# Minibinder design against a DUF1834 domain-containing protein

The target is a bacterial DUF1834 domain-containing protein.

Target sequence: MIETIQDDIIAQLAKISGIKSVGTWQGDIDDLLKSPQLLPALAIIYQGADFEKRAVIGINKADLQMSFLIVLVSRNFRSREAGASSAYTIIEASRNYLIGHKIAAYGYLWPVKEELLSAEGGFLVYGLSYRISTDIIATEPLPAG

Starting binder sequence: DEEEILRAYARAKRNVRARAAREKREARRRGRGGRAVDERADRYVRNYERFLSAFFLNLLIHS

In silico complex, binder last:
């Protein structure tokens, strides 16, 4: 589930013109440090899930809200106008590809927040928070095999 | 260039922490503060800081 949603988000964001890298930044740190990250970069991070009160401790049904963080890191170093335009274009394109995007049988992706985290040192760092709300109906346990 | 990377990292980290603290204060002001809100805010900071440290270390190593 979580990996499927991450992979789908990655596939959507990879359609954005001008992005140099898209991927997850969860996993083996040695692999994450092996190669230089090309900017502008988008990182997808699973934040966690909240279960809705409506779902009693039942085997059959749970209302699930999964939160995903998308972090944009872009150079804003030499040309503020060019850098800012590139980053804002990427943010706006991300809205076009993600808002209301249906992910398999899990539900629709919806924005929660866009926030500037840094504009220091010639880098622009933006956090783009998304949520997917799904009615997970557990009709049977996972099969043994 | 290393100083620039470190300043960007420090600012982003500070802003993540400030946002989490603001969420806690606002929840308390509305009477909704508690361990669950604090724990979600702390998880937000941990996840962000783990990413930021790895990503900016990558930038530093390969700069």

All structures and binding outcomes here are predicted from models of the binder with its target, and none has been measured.

## The target's edge strand and the faces of both helices

The first design is Asn15Thr/Arg19Ser/Glu23Asp, in binder helix 1. Asn15 lies against target Leu117 and hydrogen-bonds to its backbone, Arg19 pairs with target Glu115, and Glu23 only grazes target Lys113. The design is a better predicted binder and becomes the best so far. Thr15 keeps the old contacts, Ser19 hydrogen-bonds to target Lys113 and Glu115, and Asp23 forms a salt bridge with that lysine. Short polar side chains seem to suit this charged strand.

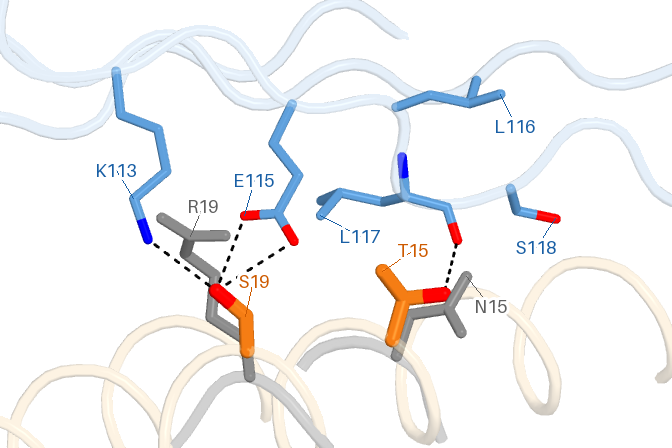
Arg19Ser and Asn15Thr beside target Lys113, Glu115 and Leu117, with old side chains gray, new ones orange and target residues blue. The close-ups each come from a single predicted structure, whose polar contacts are dashed; the text counts only contacts that most of the models share.

Glu4Trp/Ala12Asn/Phe55Leu alters both helices. Glu4 pairs with target Arg75, Ala12 rests on target Leu117, and Phe55 in helix 2 covers target Trp25, Gln37, Leu39, Ala41 and Val73. The design strongly underperforms in silico, with no reliable bound arrangement. Leucine may underfill the space left by the ring, though a lost charge pair or a polar asparagine against leucine could also be responsible.

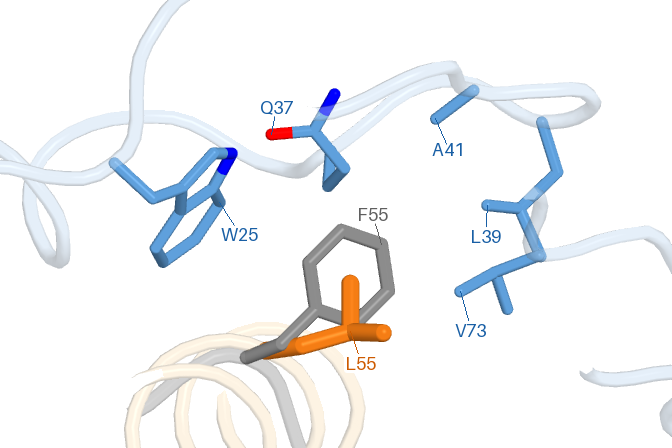
Phe55Leu laid onto the earlier pose, near target Trp25, Leu39 and Val73.

Tyr44Asn/Asn58Ser shrinks two helix 2 residues. Tyr44 touches target Gln47 and Glu115, while Asn58 meets target Trp25 and hydrogen-bonds to the backbone of target Leu32, Ser35 and Gln37. The pair is expected to enhance affinity and is carried forward. Asn44 hydrogen-bonds to target Gln47. Ser58 bonds to the same target residues as before and also nestles against target Leu32 and Leu33. Binder Phe51 now reaches Leu32 too, so serine may let the helix settle closer.

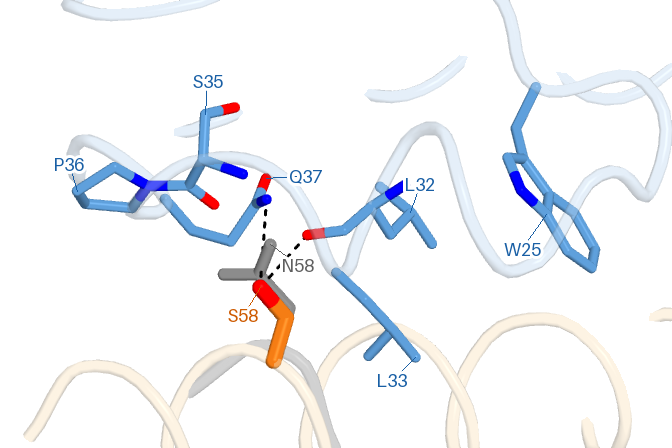
Asn58Ser among target Leu32, Leu33, Ser35 and Gln37.

## Charged and polar positions around the core

In Arg40Leu/Arg50Glu, the outgoing arginines lie against target Asp50 and Trp25, respectively. The result is a much poorer predicted binder. Both new side chains make only glancing contact, and binder Arg43 loses its salt bridge to target Asp50. Removing positive charge near an aspartate, and taking an arginine off an aromatic ring, are both plausible costs.

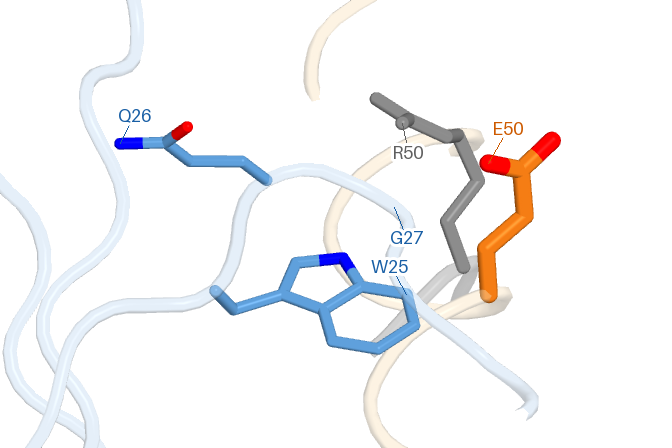
Arg50Glu beside target Trp25, Gln26 and Gly27.

Arg7Lys/Arg11Lys/Ser58Thr makes three conservative replacements. Arg7 skims target Glu120 and Gly121, Arg11 forms a salt bridge with that glutamate, and Ser58 bonds to target Leu32, Ser35 and Gln37. Predicted affinity falls sharply. Lys7 remains peripheral, Lys11 keeps its packing without the salt bridge, and Thr58 loses the serine's hydrogen bonds. Threonine's branched shape may fit poorly so near the target backbone.

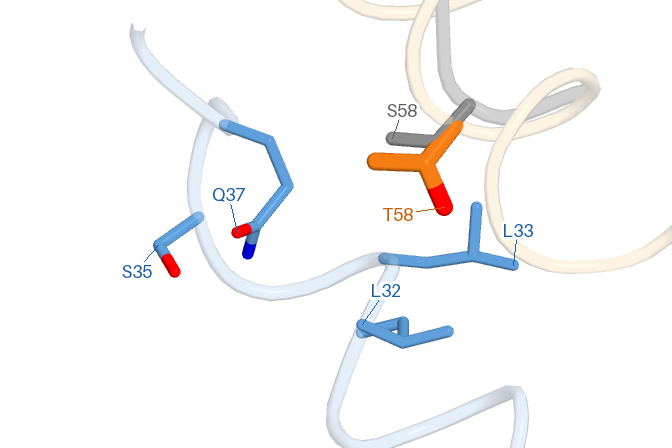
Ser58Thr next to target Leu32, Leu33, Ser35 and Gln37.

## Helix 2 and its neighbors

Phe51Thr/Phe55Tyr/Ser58Trp changes three successive turns. Phe51 sits among target Trp25, Leu32, Ala43, Ile45 and Val71, Phe55 fills the adjoining hydrophobic patch, and Ser58 bonds to the target backbone. This design is a far poorer predicted binder, and the model cannot place it with confidence. It probably leaves a cavity at 51, buries a hydroxyl at 55 and crowds 58, but these effects cannot be separated.

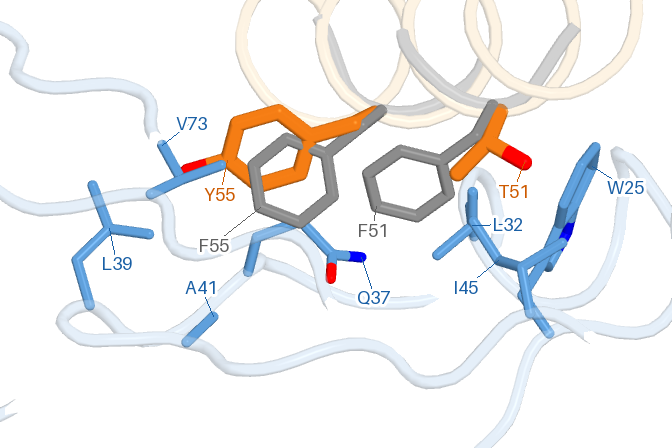
Phe55Tyr and Phe51Thr laid onto the earlier pose, near target Trp25, Leu32, Ile45 and Val73.

In Tyr9Ala/Val37Thr/His62Tyr, only His62 starts with steady target contacts, bonding to the backbone of target Leu33 and Ser35 and leaning on Pro36. The design performs about the same in silico and is not kept. Ala9 and Thr37 stay off the target, while Tyr62 retains the histidine's contacts and adds target Lys34. This loop appears to accept either ring, although the added contact brings no evident net gain.

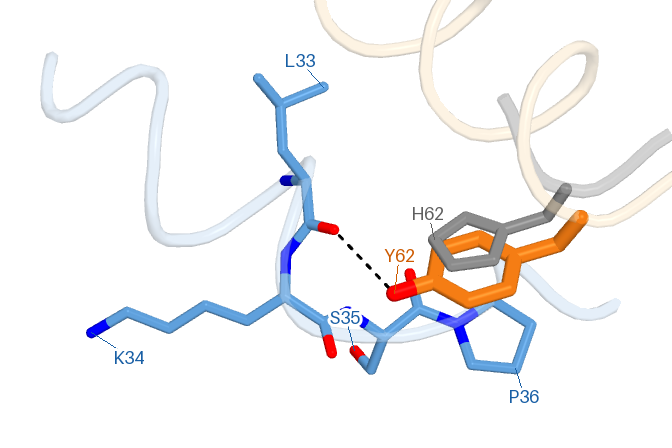
His62Tyr against target Leu33, Lys34, Ser35 and Pro36.

Asn44Asp/Arg50Asp puts acids where Asn44 hydrogen-bonds to target Gln47 and Arg50 lies on target Trp25. It is expected to reduce affinity greatly, and no dependable complex emerges. As with Arg40Leu/Arg50Glu, extra negative charge on this stretch of helix 2 may be unwelcome.

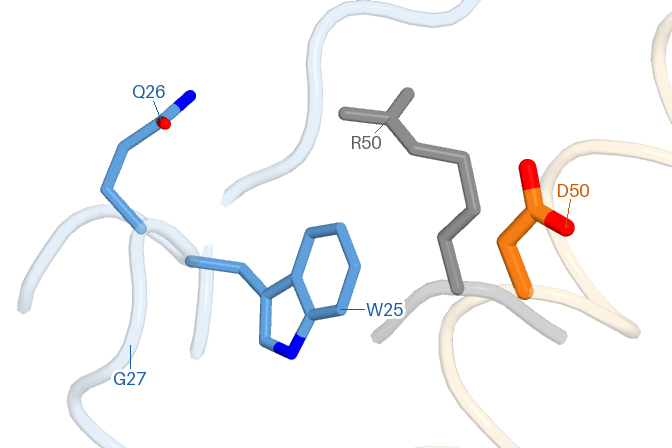
Arg50Asp near target Trp25, Gln26 and Gly27.

Arg40Tyr/Leu52Trp/His62Phe introduces three aromatic side chains. Arg40 touches target Asp50, Leu52 brushes target Val71 and Val125, and His62 bonds to the target's loop backbone. The design underperforms badly in silico and has no well-defined pose. Tryptophan may be too bulky beside the core, while the other replacements remove a positive charge and a side chain able to hydrogen-bond.

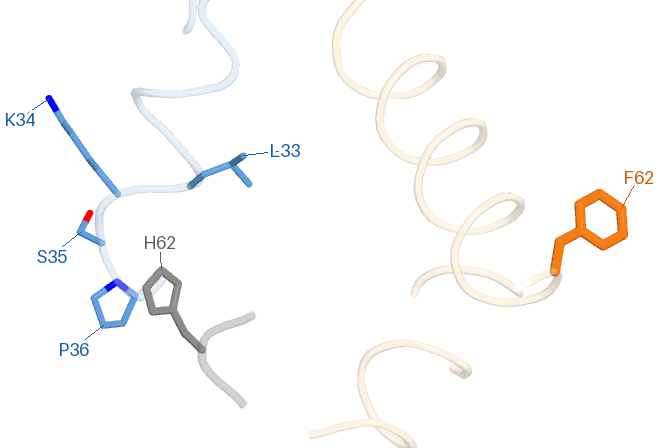
His62Phe laid onto the earlier pose, beside target Leu33, Lys34, Ser35 and Pro36.

Arg11Val/Phe55Met/Leu59Ala replaces the partner of target Glu120, the ring over target Leu39 and Val73, and a leucine touching target Gln37 and Phe123. A much poorer predicted binder results, again without a trustworthy placement. Flexible methionine and small alanine probably cover less of the hydrophobic surface, and valine cannot pair with glutamate.

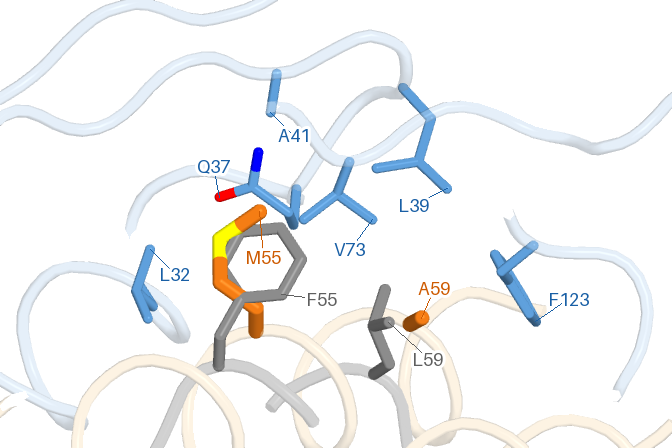
Phe55Met and Leu59Ala near target Leu39, Val73 and Phe123.

Next comes Asn47Gln/Tyr48Thr/His62Tyr. Binder Asn47 bonds to the backbone of target Gln47, Tyr48 lies across target Leu69, Val71, Leu117 and Gly127, and His62 holds the loop at target Ser35. This design outperforms the best so far in silico, and all three replacements are carried forward. Binder Gln47 reaches target Ile45 and hydrogen-bonds to target Gln47 and the backbone of Tyr46. Thr48 also bonds to target Gln47 while still touching Leu69, and Tyr62 again adds target Lys34. Since His62Tyr earlier came with no net change, the polar network at 47 and 48 is the likelier source of the gain.

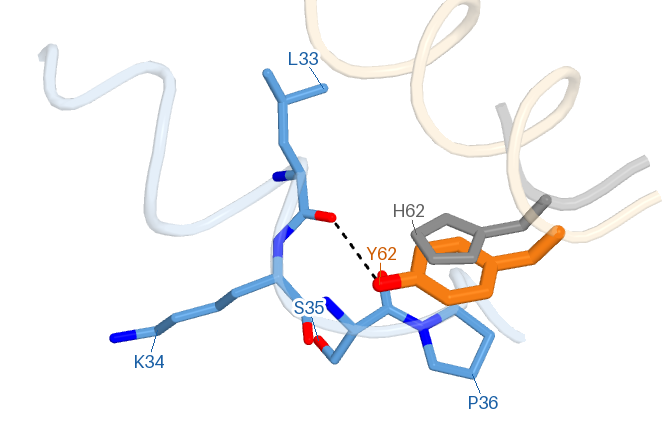
His62Tyr alongside target Leu33, Lys34, Ser35 and Pro36.

## The rim along helix 1

Arg7Tyr/Asp23Trp/Asn44Thr changes an arginine that skims target Glu120, the salt-bridge partner of target Lys113, and an asparagine resting on target Gln47. Affinity is expected to drop steeply. Tyr7 stays marginal, Trp23 finds no steady contact, and Thr44 hardly reaches target Gln47. The large rings apparently gain nothing to offset the lost polar contacts.

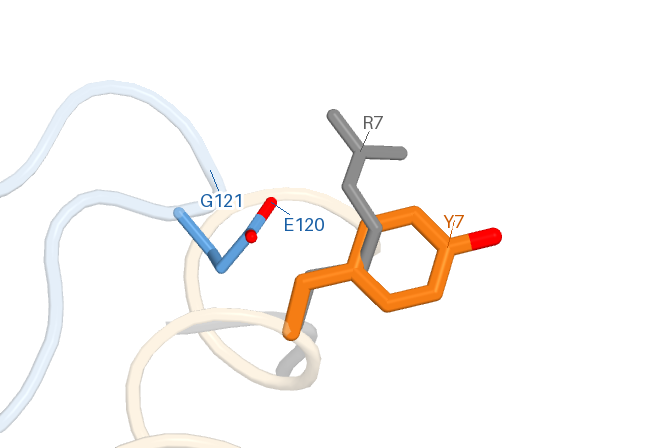
Arg7Tyr near target Glu120 and Gly121.

In Glu4Lys/Ala8Gln/Asp23Glu, Glu4 starts against target Gly121, Ala8 lies on target Phe123 with a backbone hydrogen bond to target Ser118, and Asp23 pairs with target Lys113. The design is a far poorer predicted binder. Its pose shifts: Gln8 meets target Glu120, Lys4 and Glu23 have no stable partners, and binder Ile5 and Arg11 lose their packing. Position 8 may lack room for glutamine. Glutamate at 23 also missed the salt bridge in the starting design.

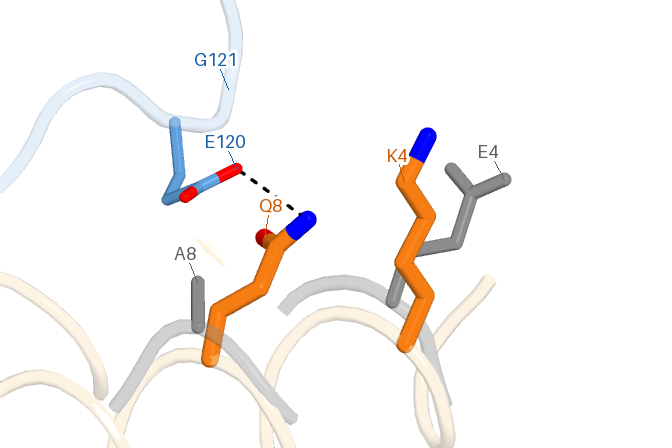
Ala8Gln and Glu4Lys near target Glu120 and Gly121, with the old binder laid onto the new pose.

## The hydrophobic center

Glu4Asp/Phe51Gln/Ala54Gly alters the contact with target Gly121, the ring in the pocket beside target Trp25, and an alanine touching target Ile29 and Leu32. In silico, it underperforms by a wide margin. Asp4 keeps its contact, but Gln51 touches target Trp25, Gln26 and Ile45 while missing Leu32, Ala43 and Val71. Gly54 scarcely meets the target. Lost hydrophobic packing is the likely cause, and glycine may also loosen the helix.

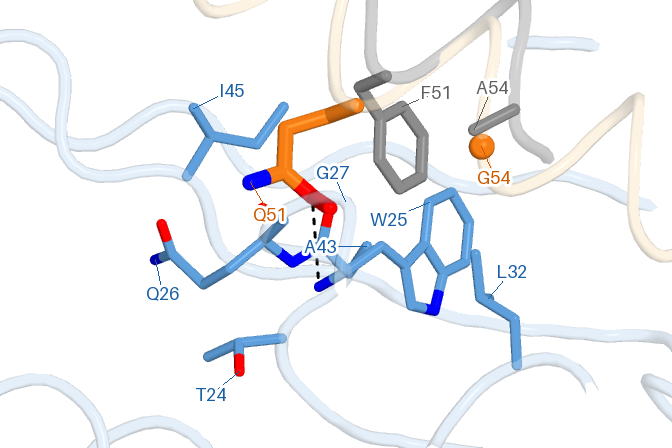
Phe51Gln and Ala54Gly near target Trp25, Leu32, Ala43 and Ile45.

Ile5Met/Phe56Lys changes two residues that both lie on target Phe123, with Phe56 also covering target Val125. The pair is expected to reduce affinity severely, and the binder's position becomes uncertain. Lysine's charge on this nonpolar patch is the more obvious suspect, though methionine may contribute.

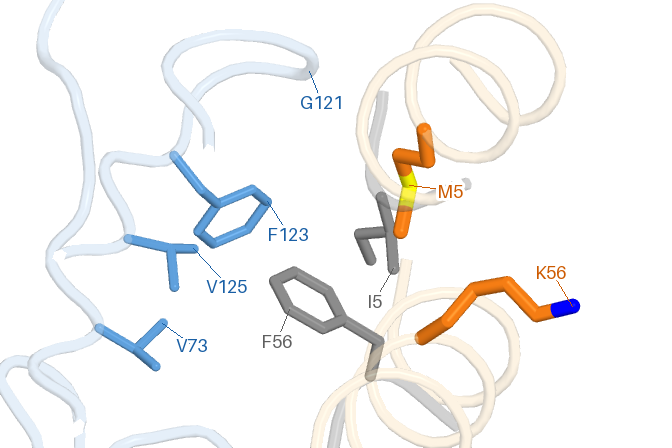
Phe56Lys and Ile5Met near target Phe123 and Val125.

Arg7Leu/Phe51Leu/Ala54Phe replaces the arginine near target Glu120, the ring that reaches target Val71, and the alanine against target Ile29 and Leu32. This is a much poorer predicted binder. Leu7 touches target Glu120 and Phe54 keeps the alanine's partners, but Leu51 retains only target Trp25 and Ile45. Even a hydrophobic substitute seems unable to fill the pocket at 51, and a ring one turn away does not make up for it.

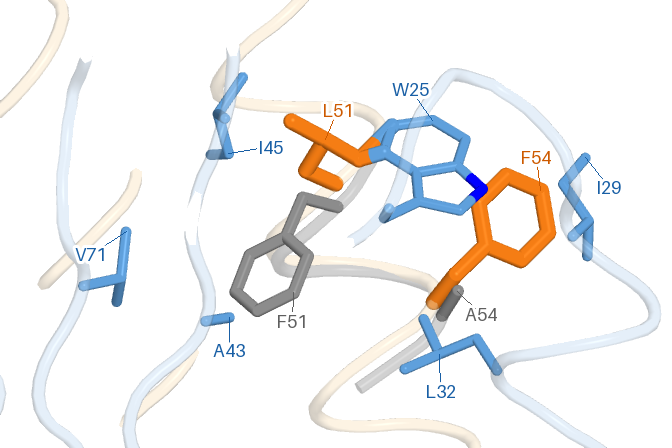
Phe51Leu and Ala54Phe among target Trp25, Ile29, Leu32, Ile45 and Val71.

## Hydrogen bonds flanking the core

In Gln47Met/Ser58Glu, binder Gln47 starts out bonded to target Tyr46 and Gln47, and Ser58 to target Leu32, Ser35 and Gln37. Predicted binding weakens greatly. Met47 loses the hydrogen bonds and makes only faint contact. Glu58 bonds to the backbone of target Gln37 alone, and binder Ala54, Phe55 and Leu57 lose contacts with target Leu32 or Leu33. The longer side chain may prop the helix away.

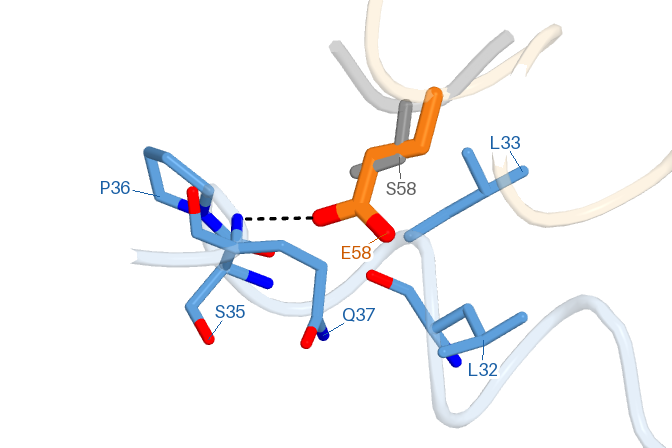
Ser58Glu beside target Leu32, Leu33, Ser35, Pro36 and Gln37.

Arg40Asn/Ser58Leu removes the salt bridge to target Asp50 and the hydroxyl facing the target's Ser35 loop. The design strongly underperforms in silico, with no convincing bound pose. Leucine is bulkier than serine and offers no side-chain hydrogen bond, which fits the other results at 58, but the lost charge may matter as well.

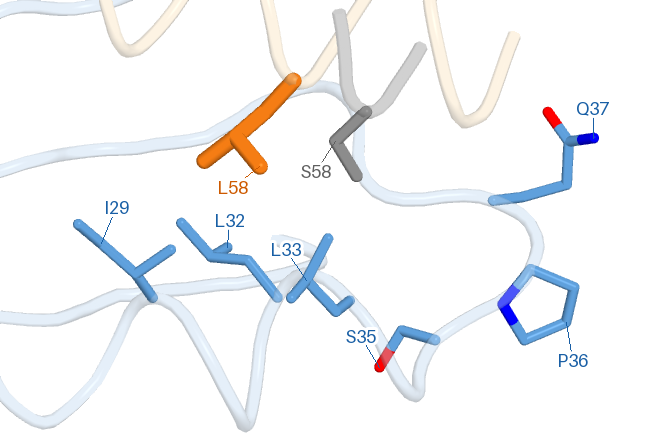
Ser58Leu near target Leu32, Leu33, Ser35 and Gln37.

Thr15Asn/Gln47Asn restores two starting residues. Thr15 contacts target Leu117, and binder Gln47 spans target Ile45, Tyr46 and Gln47. The design is a poorer predicted binder. Asn15 makes the same contacts as threonine, whereas Asn47 keeps only a hydrogen bond to target Gln47. Glutamine's extra reach therefore probably matters, although this pair does not isolate it.

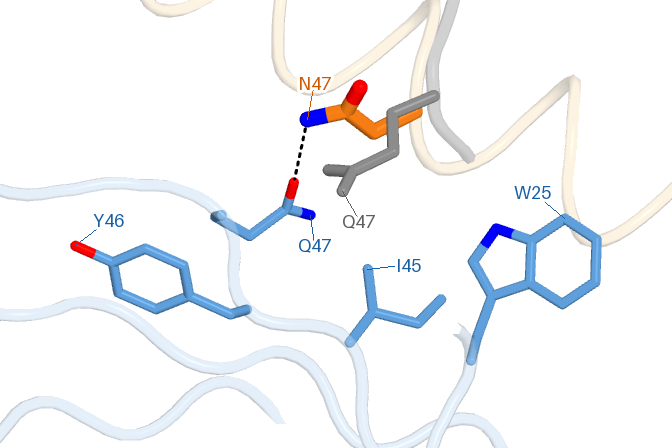
Gln47Asn beside target Ile45, Tyr46 and Gln47.

## What the target favors

The best design overall carries Asn15Thr/Arg19Ser/Glu23Asp/Tyr44Asn/Asn47Gln/Tyr48Thr/Asn58Ser/His62Tyr. It is a far better predicted binder than the start, with a confidently modeled interface.

Final sequence: DEEEILRAYARAKRTVRASAARDKREARRRGRGGRAVDERADRNVRQTERFLSAFFLSLLIYS

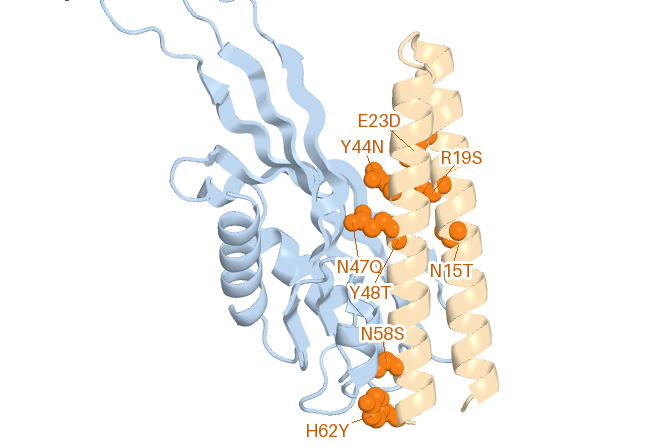
The final complex, with the target pale blue, the binder pale orange and side chains that differ from the start as orange spheres.

Because replacements always came in groups, preferences at single positions are inferences. The predictions favor a hydrophobic center with phenylalanine at binder positions 51 and 55, covering the target surface from Leu32 to Ile45, Val71 and Val73. Binder Ile5, Ala8, Phe56 and Leu59 enclose target Phe123.

Around that center, they favor polar side chains of the right length: serine at 58 against the target's Ser35 loop, glutamine at 47 with threonine at 48 around target Gln47, and serine at 19 with aspartate at 23 near target Lys113. Binder Arg11 and Arg40 suit target Glu120 and Asp50, and position 62 accepts histidine or tyrosine.

The predictions argue against smaller or polar substitutes for the core phenylalanines, lysine at 56, added bulk at 8 or 58, acids at 50, and giving up the salt bridges at 23 and 40.